# A nanobody on the strands, loops and tail of a MoaD protein

The surface this nanobody covers has a hydrophobic centre formed by the target's strands. Around it lie a histidine-rich stretch, a short polar helix and the start of the C-terminal tail. The target is a bacterial MoaD family protein.

Target sequence: MLIKYFADVRQLSGCEDQPWTKAAPTLRELLEGLGAQHGAGFRERVFSGQELSPTIIILVNGHHVAHLQGLQTKLGPEDTVAIFPMVAGG

Starting nanobody: EVQLVESGGGLVQPGGSLRLSCTASGMIPNVLLWGWYRQAPGNQRELAATISFEGVTSYADSVKGRFTISRDKNTVYLQMNSLKPEDTAVYYCHLVREPNSDLVYNYWGQGTQVTVSS

Predicted starting complex, target first:
């Protein structure tokens, strides 16, 4: 699967695009694996406690995860996951 | 700078239809996501529908099959059919764009009232 990072999430990951070939049957397990790789700053950015941060937008194949099963959204090897923040703008 | 202007709200009977429009002022390169939130009195704001820059649509379960989001250049539309009293809310247009690699900008419309009389 392919992970795309934007804005400050990209700075925390250190890359724009990342292939992920490890087992990640749900979004939670993916994000936990990414946090383990990128460090506590990344994990603290995407999680608020045990829940997805309300300031993070995640799309799976262009679909917003709030319209799927949130952190329990099932993932497959052909999926694209986009991760970007909600930040104040103009 | 970008400003979002919503229109198309109003009062409608149950089973009726409305078409919301949200027009962005100026050029909006690098749109990541465009969509509609709604907020009924006493409730939290809910994400009703989104369209990605690739044209992929996403809907809340409560509106699937009844609402259709679409985009034409600088305008995003929400076609709302088979309206129900529970669809009564202020509807807010929301645009997310990335003008450069380090920033993501969020823009909100002023809100447009949709009232479905019971």
């Amino acid at each position: 699967m392919l992970i795309k990072y934007f804005a400050d999430v990209r700075q925390l990951s250190g890359c724009e695009d990342q292939p992920w070939t490890k087992a990640a049957p749900t979004l939670r397990e993916l994000l936990e694996g990414l946090g383990a790789q990128h460090g506590a700053g990344f994990r603290e950015r995407v999680f608020s406690g045990q829940e997805l941060s309300p300031t993070i937008i995640i799309l799976v194949n262009g679909h917003h995860v709030a319209h799927l099963q949130g952190l329990q959204t099932k993932l497959g090897p052909e999926d694209t996951v986009a991760i970007f923040p909600m930040v104040a703008g103009g | 700078e970008v400003q979002l202007v919503e229109s198309g709200g109003g009062l409608v009977q149950p089973g009726g239809s409305l078409r919301l429009s949200c027009t962005a002022s100026g050029m909006i390169p690098n749109v990541l996501l465009w969509g509609w939130y709604r907020q009924a009195p006493g409730n939290q704001r809910e994400l009703a529908a989104t369209i990605s820059f690739e044209g992929v649509t996403s809907y809340a379960d409560s509106v699937k099959g009844r609402f259709t989001i679409s985009r034409d250049k600088n305008t995003v539309y929400l076609q709302m059919n088979s309206l129900k009293p529970e669809d009564t809310a202020v509807y807010y247009c929301h645009l997310v764009r990335e003008p450069n690699s380090d920033l993501v900008y969020n823009y909100w419309g002023q809100g447009t009232q949709v009232t479905v009389s019971s």

Residues are numbered sequentially along each chain, without an antibody numbering scheme. The structures and binding effects here are all computed, and only experiments could confirm them.

At the start, the binder's L32, L33 and V96 cover the target's F6, L59 and F84. CDR2 lies along target residues G62 to H67, while CDR3 reaches both the helix at R10 and Q11 and the tail at P85 to V87. Each mutant is built from the current lead and compared with it.

## The helix edge and the histidine patch

The first swap is D to E at position 102, in CDR3, where the aspartate hydrogen-bonds to the target's Q11. The predicted effect on binding: essentially none, so the lead is unchanged. The longer glutamate only grazes target residues A7, D8 and Q11, which suggests that the original hydrogen bond contributes little.

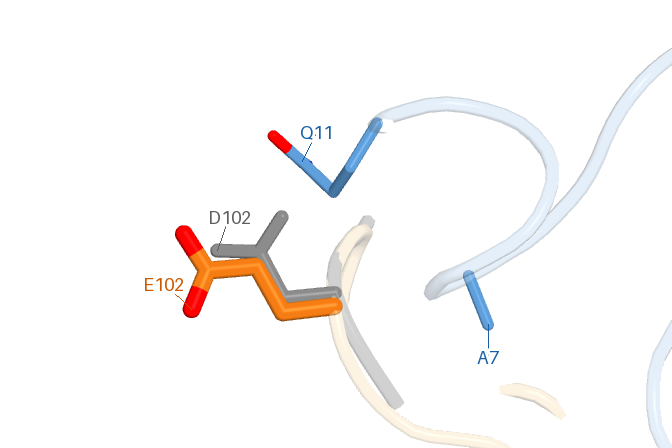
D to E at position 102 near the target's A7 and Q11, with the old side chain in gray, the new one in orange and target residues in blue. In every panel, a dashed line is a polar contact in that particular model; only those that persist from model to model count as bonds in the text.

In CDR2 comes S to F at position 58. This serine rests against the target's H63 and H67 and hydrogen-bonds to H67. Think of the swap as a predicted downgrade, and it is dropped. The mutant has no reliable modelled placement. A phenyl ring lacks the hydroxyl and probably needs more room than the histidines leave.

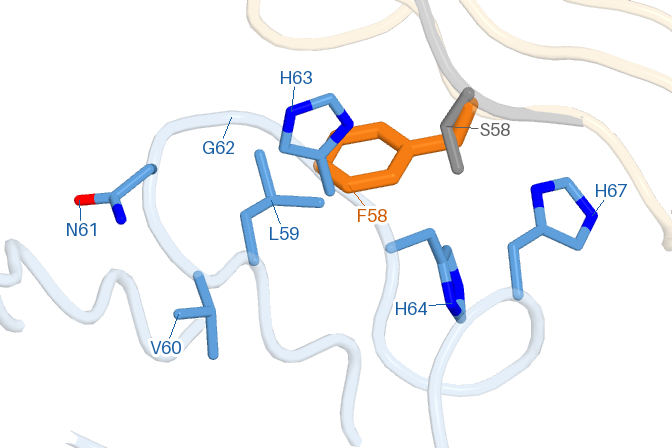
S to F at position 58, overlaid on the earlier pose beside target residues L59 to H64 and H67.

The next mutant pairs S to R at position 101 with D to E at position 102. The binder's S101 makes a backbone hydrogen bond with the target's R10, and D102 bonds to Q11. Predicted binding surpasses that of the current lead, and both swaps carry forward. R101 keeps the backbone bond and forms a salt bridge with the target's E16, despite the nearby positive charge of R10. Since E102 alone was neutral, the arginine's reach to E16 is the likely source of the gain.

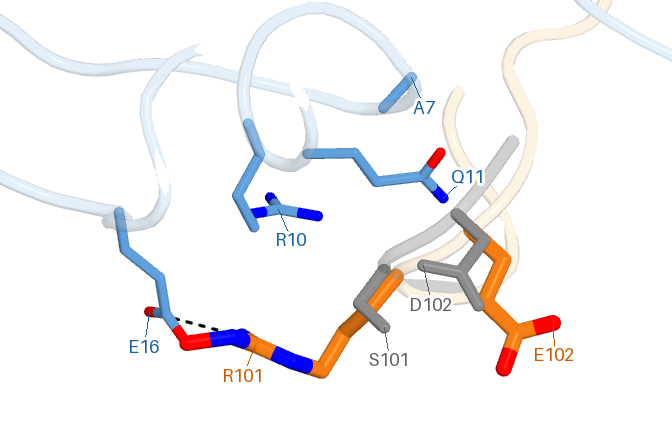
S to R at position 101 and D to E at position 102, with the target's A7, R10, Q11 and E16.

## The tail and the CDR2 contacts

Further along CDR3 is N to S at position 106, where the asparagine lies against the target's M86 and V87. This form is predicted to perform better than the current lead and replaces it. The serine hydrogen-bonds to the backbone of M86, while the binder's V104 gains contact with M86 and V87, and its L103 with G89. A smaller polar residue may let the loop settle along the tail.

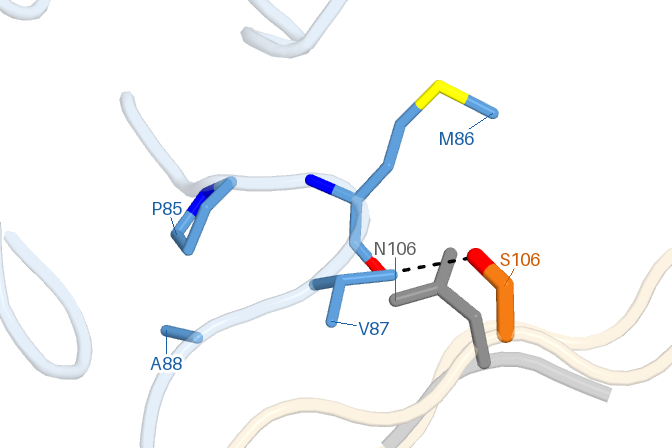
N to S at position 106 beside the target's P85, M86, V87 and A88.

Another mutant has S to D at position 52, a CDR2 residue that just brushes the target's L59 and G62. It is expected to bind much more loosely and is discarded. The aspartate touches the same pair just as lightly, and the binder's S58 loses its packing on H67. A carboxylate may be costly here, shielded from water with no positive partner.

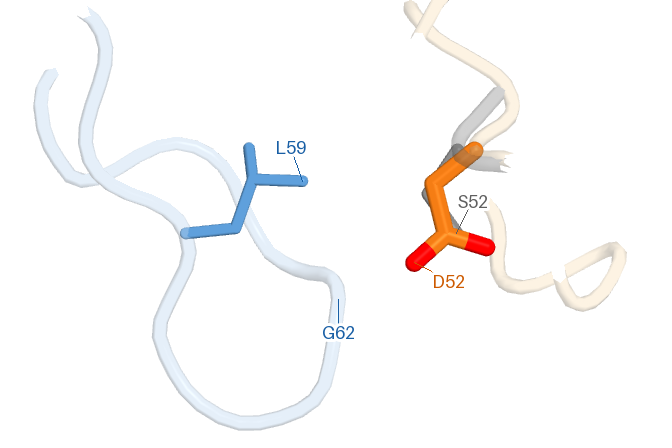
S to D at position 52 near the target's L59 and G62.

Back in CDR3, L to R at position 103 replaces a leucine lying on the target's G89. The computed effect: unfavorable, so leucine stays. The arginine hardly reaches target residues A7 and V87, and the binder's S106 trades its M86 bond for backbone bonds with V87 and G89. The loop appears to shift along the tail into a less useful fit.

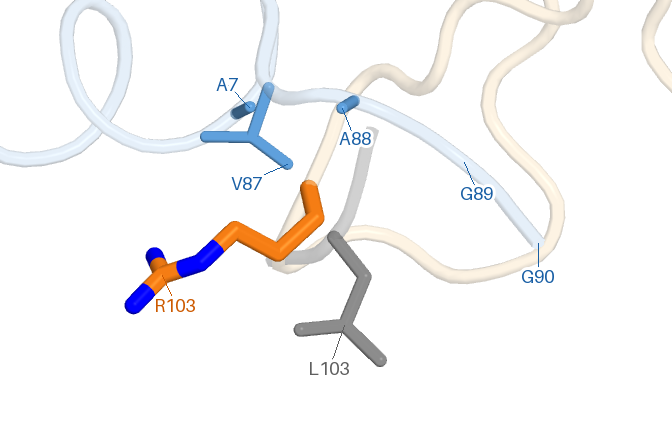
L to R at position 103 with the target's A7 and V87 to G90.

With S to G at position 58, the binder gives up a side chain that now contacts the target's H63 and H67 and hydrogen-bonds to H67 and the H64 backbone. Think of this as a large predicted downgrade, and the lead stands. At this position only a backbone bond to H67 remains. Glycine cannot be too bulky, so the serine's own contacts probably matter.

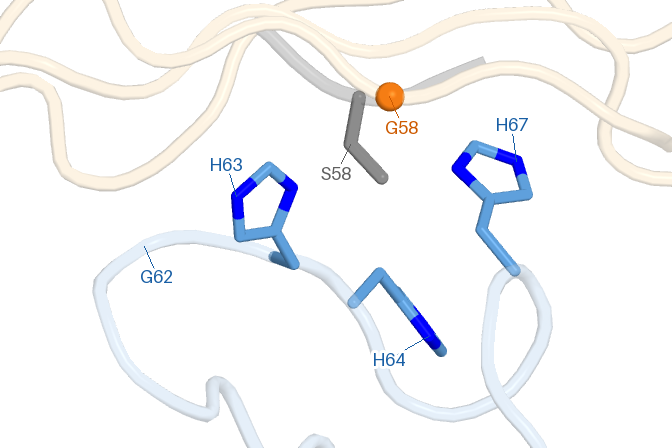
S to G at position 58 beside the target's G62, H63, H64 and H67.

## The hydrophobic centre and its rim

One mutant combines L to Y at position 33 with V to Y at position 56. In CDR1, L33 sits on the target's I57 and L59, and in CDR2, V56 sits on G62 and H63. Predicted binding trails far behind the current lead, and neither swap is kept. The complex has no dependable modelled arrangement. Crowding is plausible, but neither tyrosine can be singled out.

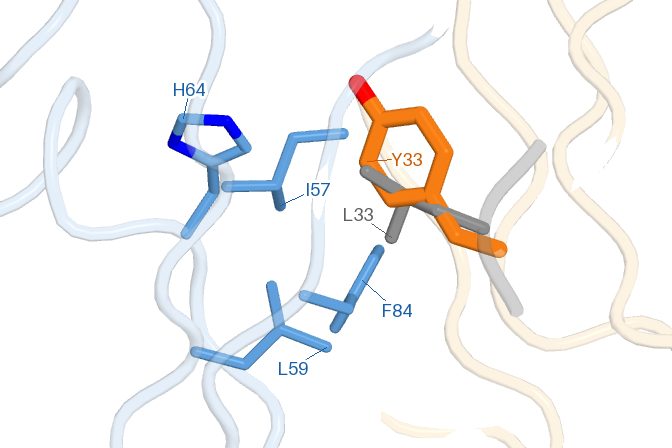
L to Y at position 33 with the target's I57, L59, H64 and F84.

At the rim, E to G at position 102 removes a glutamate that skims the target's A7, Q11, A88 and G89. This form is computed to perform on a par with the current lead, which stays. Glycine also makes only glancing contacts, and its neighbours gain some and lose others. The side chain here seems largely dispensable.

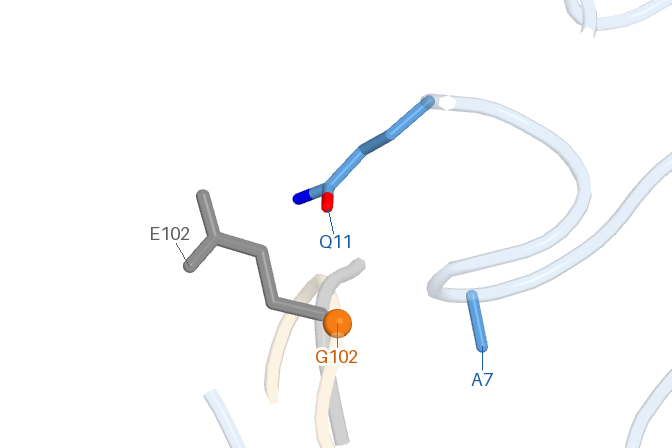
E to G at position 102 near the target's A7 and Q11.

Next, L to W at position 33 changes the leucine over the target's I57 and L59. The tryptophan sequence is predicted to bind far more loosely and is set aside. The ring keeps both contacts and adds H64 and F84, but the binder's L103 and V104 lose contacts with the tail. Extra bulk in the centre may disturb the fit elsewhere.

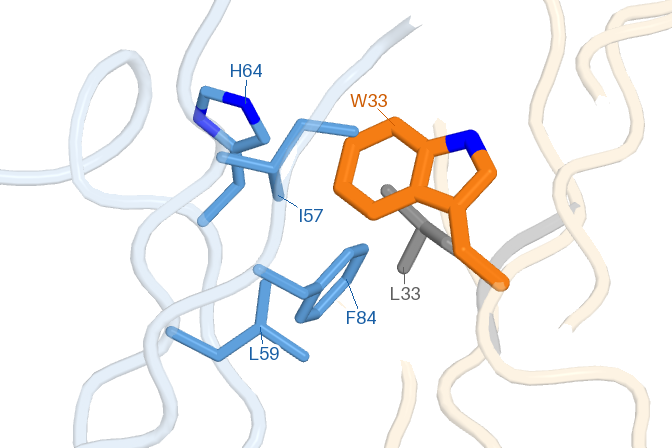
L to W at position 33 among the target's I57, L59, H64 and F84.

S to F at position 58 returns, now on the current lead, where the serine contacts the target's H63, H64 and H67. The predicted effect: strongly unfavorable, and serine is retained. Again no trustworthy pose emerges, consistent with a site too tight and polar for the ring.

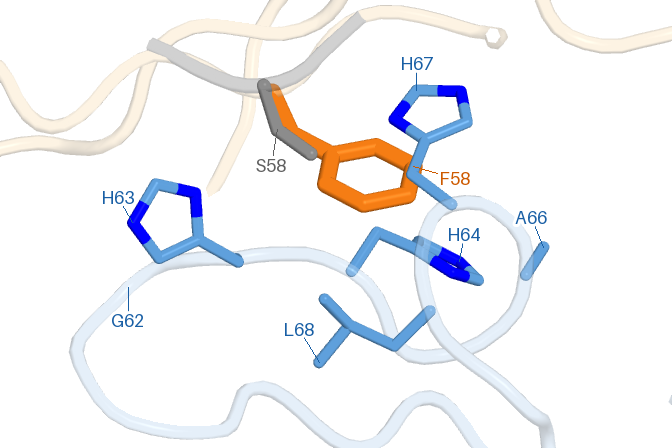
S to F at position 58, overlaid on the earlier pose beside the target's G62 to H64 and A66 to L68.

In CDR3, Y to I at position 105 replaces a tyrosine that scarcely meets the target's M86. Think of it as neutral for predicted binding, leaving the lead as it is. Isoleucine touches M86 just as faintly, so the aromatic ring apparently offers no advantage over it.

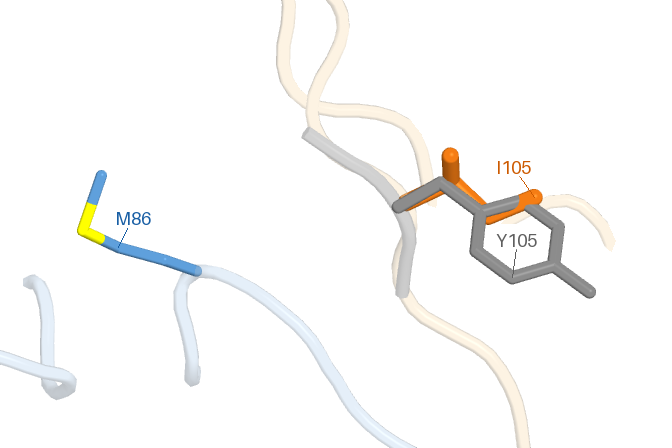
Y to I at position 105 near the target's M86.

L to I at position 33 keeps the size of the residue resting on the target's I57 and L59 but moves its branch point. Computed binding trails that of the current lead, so leucine remains. Isoleucine contacts L59, H64 and F84 but loses I57, and the binder's S106 loses its bond to M86. Shape seems to matter here as well as hydrophobicity.

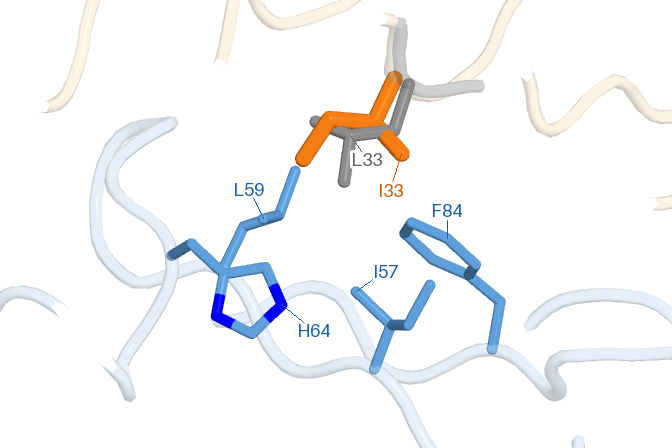
L to I at position 33 with the target's I57, L59, H64 and F84.

## CDR3 between the helix and the tail

R to Y at position 101 exchanges the arginine that lies against the target's R10 and salt-bridges E16. The tyrosine form is predicted to perform about as well as the current lead and is not adopted. It keeps the backbone bond to R10, contacts both residues and hydrogen-bonds to E16. A long side chain with a hydrogen-bond donor may be enough, charged or not.

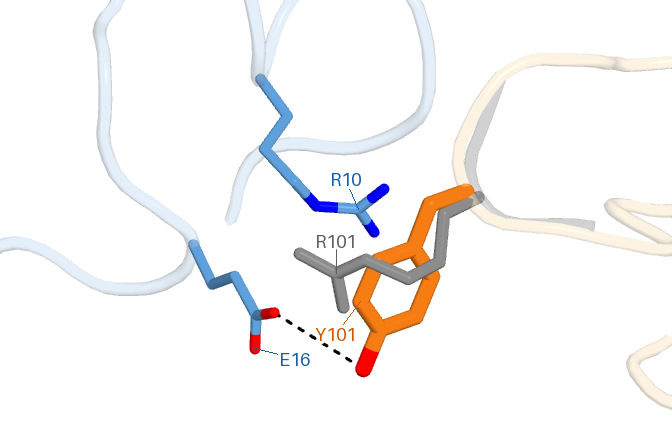
R to Y at position 101 beside the target's R10 and E16.

Y to A at position 105 trims away the ring that grazes the target's M86. This sequence is predicted to bind much more tightly and becomes the current lead. Alanine has no lasting target contact, though the binder's H94 now meets M86 and its E102 forms a backbone bond with the target's D8. These contacts do not fully explain the gain. Since isoleucine was neutral, a much smaller side chain may let CDR3 settle differently.

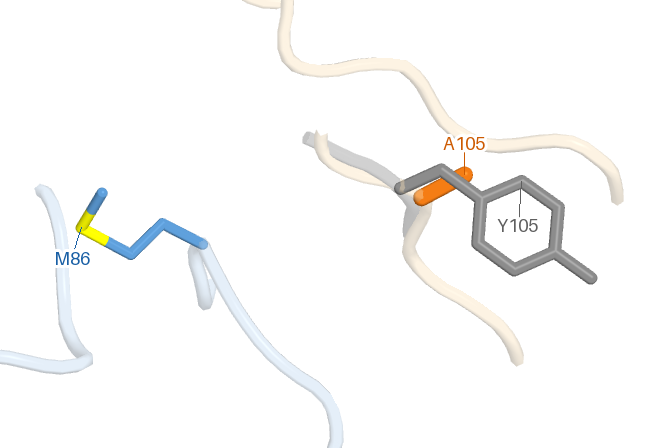
Y to A at position 105 near the target's M86.

Next door, V to I at position 104 enlarges a residue nestled against the target's P85, M86 and V87. The expected effect: no real change, so valine stays. Isoleucine contacts A7, P85, V87 and A88, while the binder's E102 loses its bond to D8. The gains and losses may simply cancel.

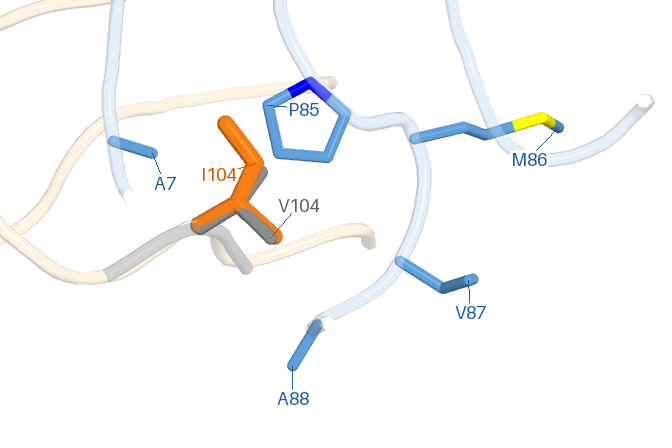
V to I at position 104 with the target's A7 and P85 to A88.

## CDR2 and the strand surface

S to P at position 58 replaces the serine that leans on the target's H63 and hydrogen-bonds to H64 and H67. Think of it as a major predicted downgrade, and it is not kept. The mutant cannot be placed with confidence. Proline removes both the hydroxyl and the backbone NH, probably disrupting the hydrogen bonding along this stretch.

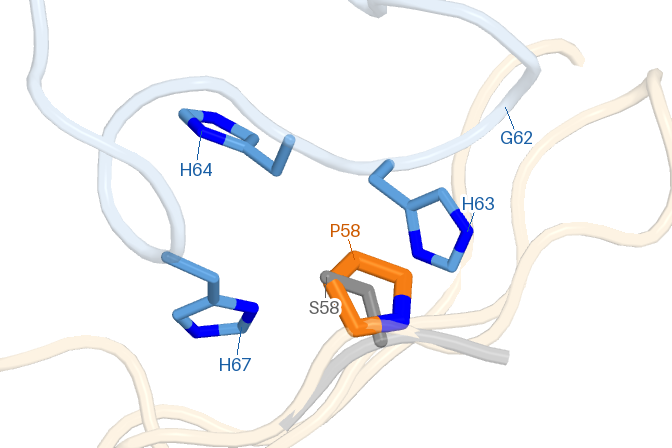
S to P at position 58 beside the target's G62, H63, H64 and H67.

Nearby, T to A at position 50 comes together with S to D at position 52. The threonine lightly touches the target's H64 and H67, and the serine L59 and G62. Modelled binding falls far short of the current lead, so both are dropped. A50 has no persistent target contact, and D52 presses against L59 and G62. The aspartate was already very costly alone and could account for the loss, leaving the alanine's effect unknown.

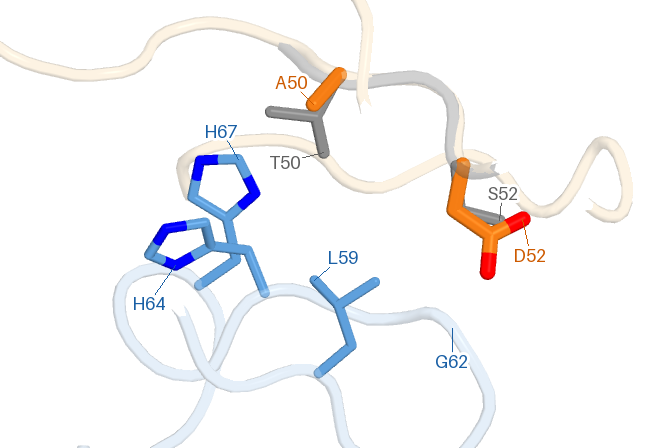
T to A at position 50 and S to D at position 52, with the target's L59, G62, H64 and H67.

L to F at position 33 swaps a leucine that now spans the target's I57, L59 and F84. This form is predicted to perform far worse than the current lead, which is kept. The ring reaches H64 but leaves L59, and the binder's S58 loses its bond to the H64 backbone. As with tryptophan, an aromatic seems to unsettle the surrounding fit.

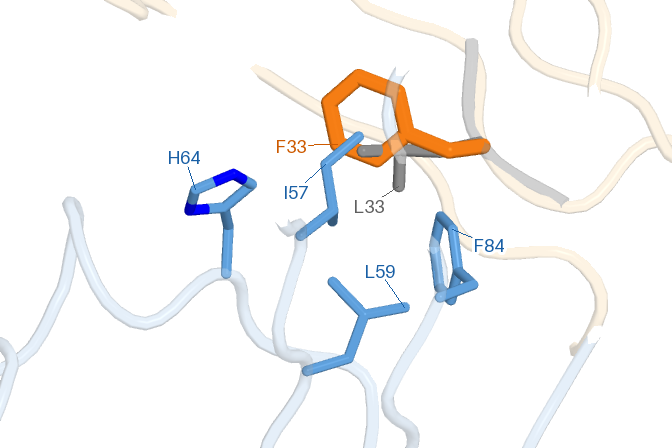
L to F at position 33 among the target's I57, L59, H64 and F84.

## What this target wants

The best design overall carries R101, E102, A105 and S106, all in CDR3. It has a confidently modelled interface and is predicted to bind far better than the starting nanobody.

Final sequence: EVQLVESGGGLVQPGGSLRLSCTASGMIPNVLLWGWYRQAPGNQRELAATISFEGVTSYADSVKGRFTISRDKNTVYLQMNSLKPEDTAVYYCHLVREPNRELVASYWGQGTQVTVSS

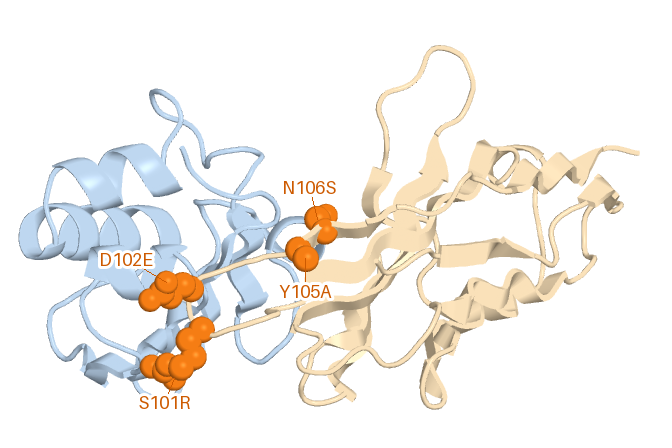
The final complex, with the target in pale blue, the binder in pale orange and the side chains changed from the start as orange spheres.

The predictions favor keeping the centre and CDR2 as they are. Binder position 33 prefers leucine over the target's I57, L59 and F84, and position 58 prefers a small, hydrogen-bonding serine among the histidines. The binder's L32 and V96 cover F6 and F84, and its E98 pairs with R10, though these three were never varied.

In CDR3, the predictions favor a long donor such as arginine or tyrosine at 101 to reach the target's E16. Along the tail they favor leucine at 103, valine or isoleucine at 104, alanine at 105 and serine at 106. Position 102 is tolerant. They argue against aromatics or isoleucine at 33, aspartate at 52, arginine at 103, and phenylalanine, glycine or proline at 58.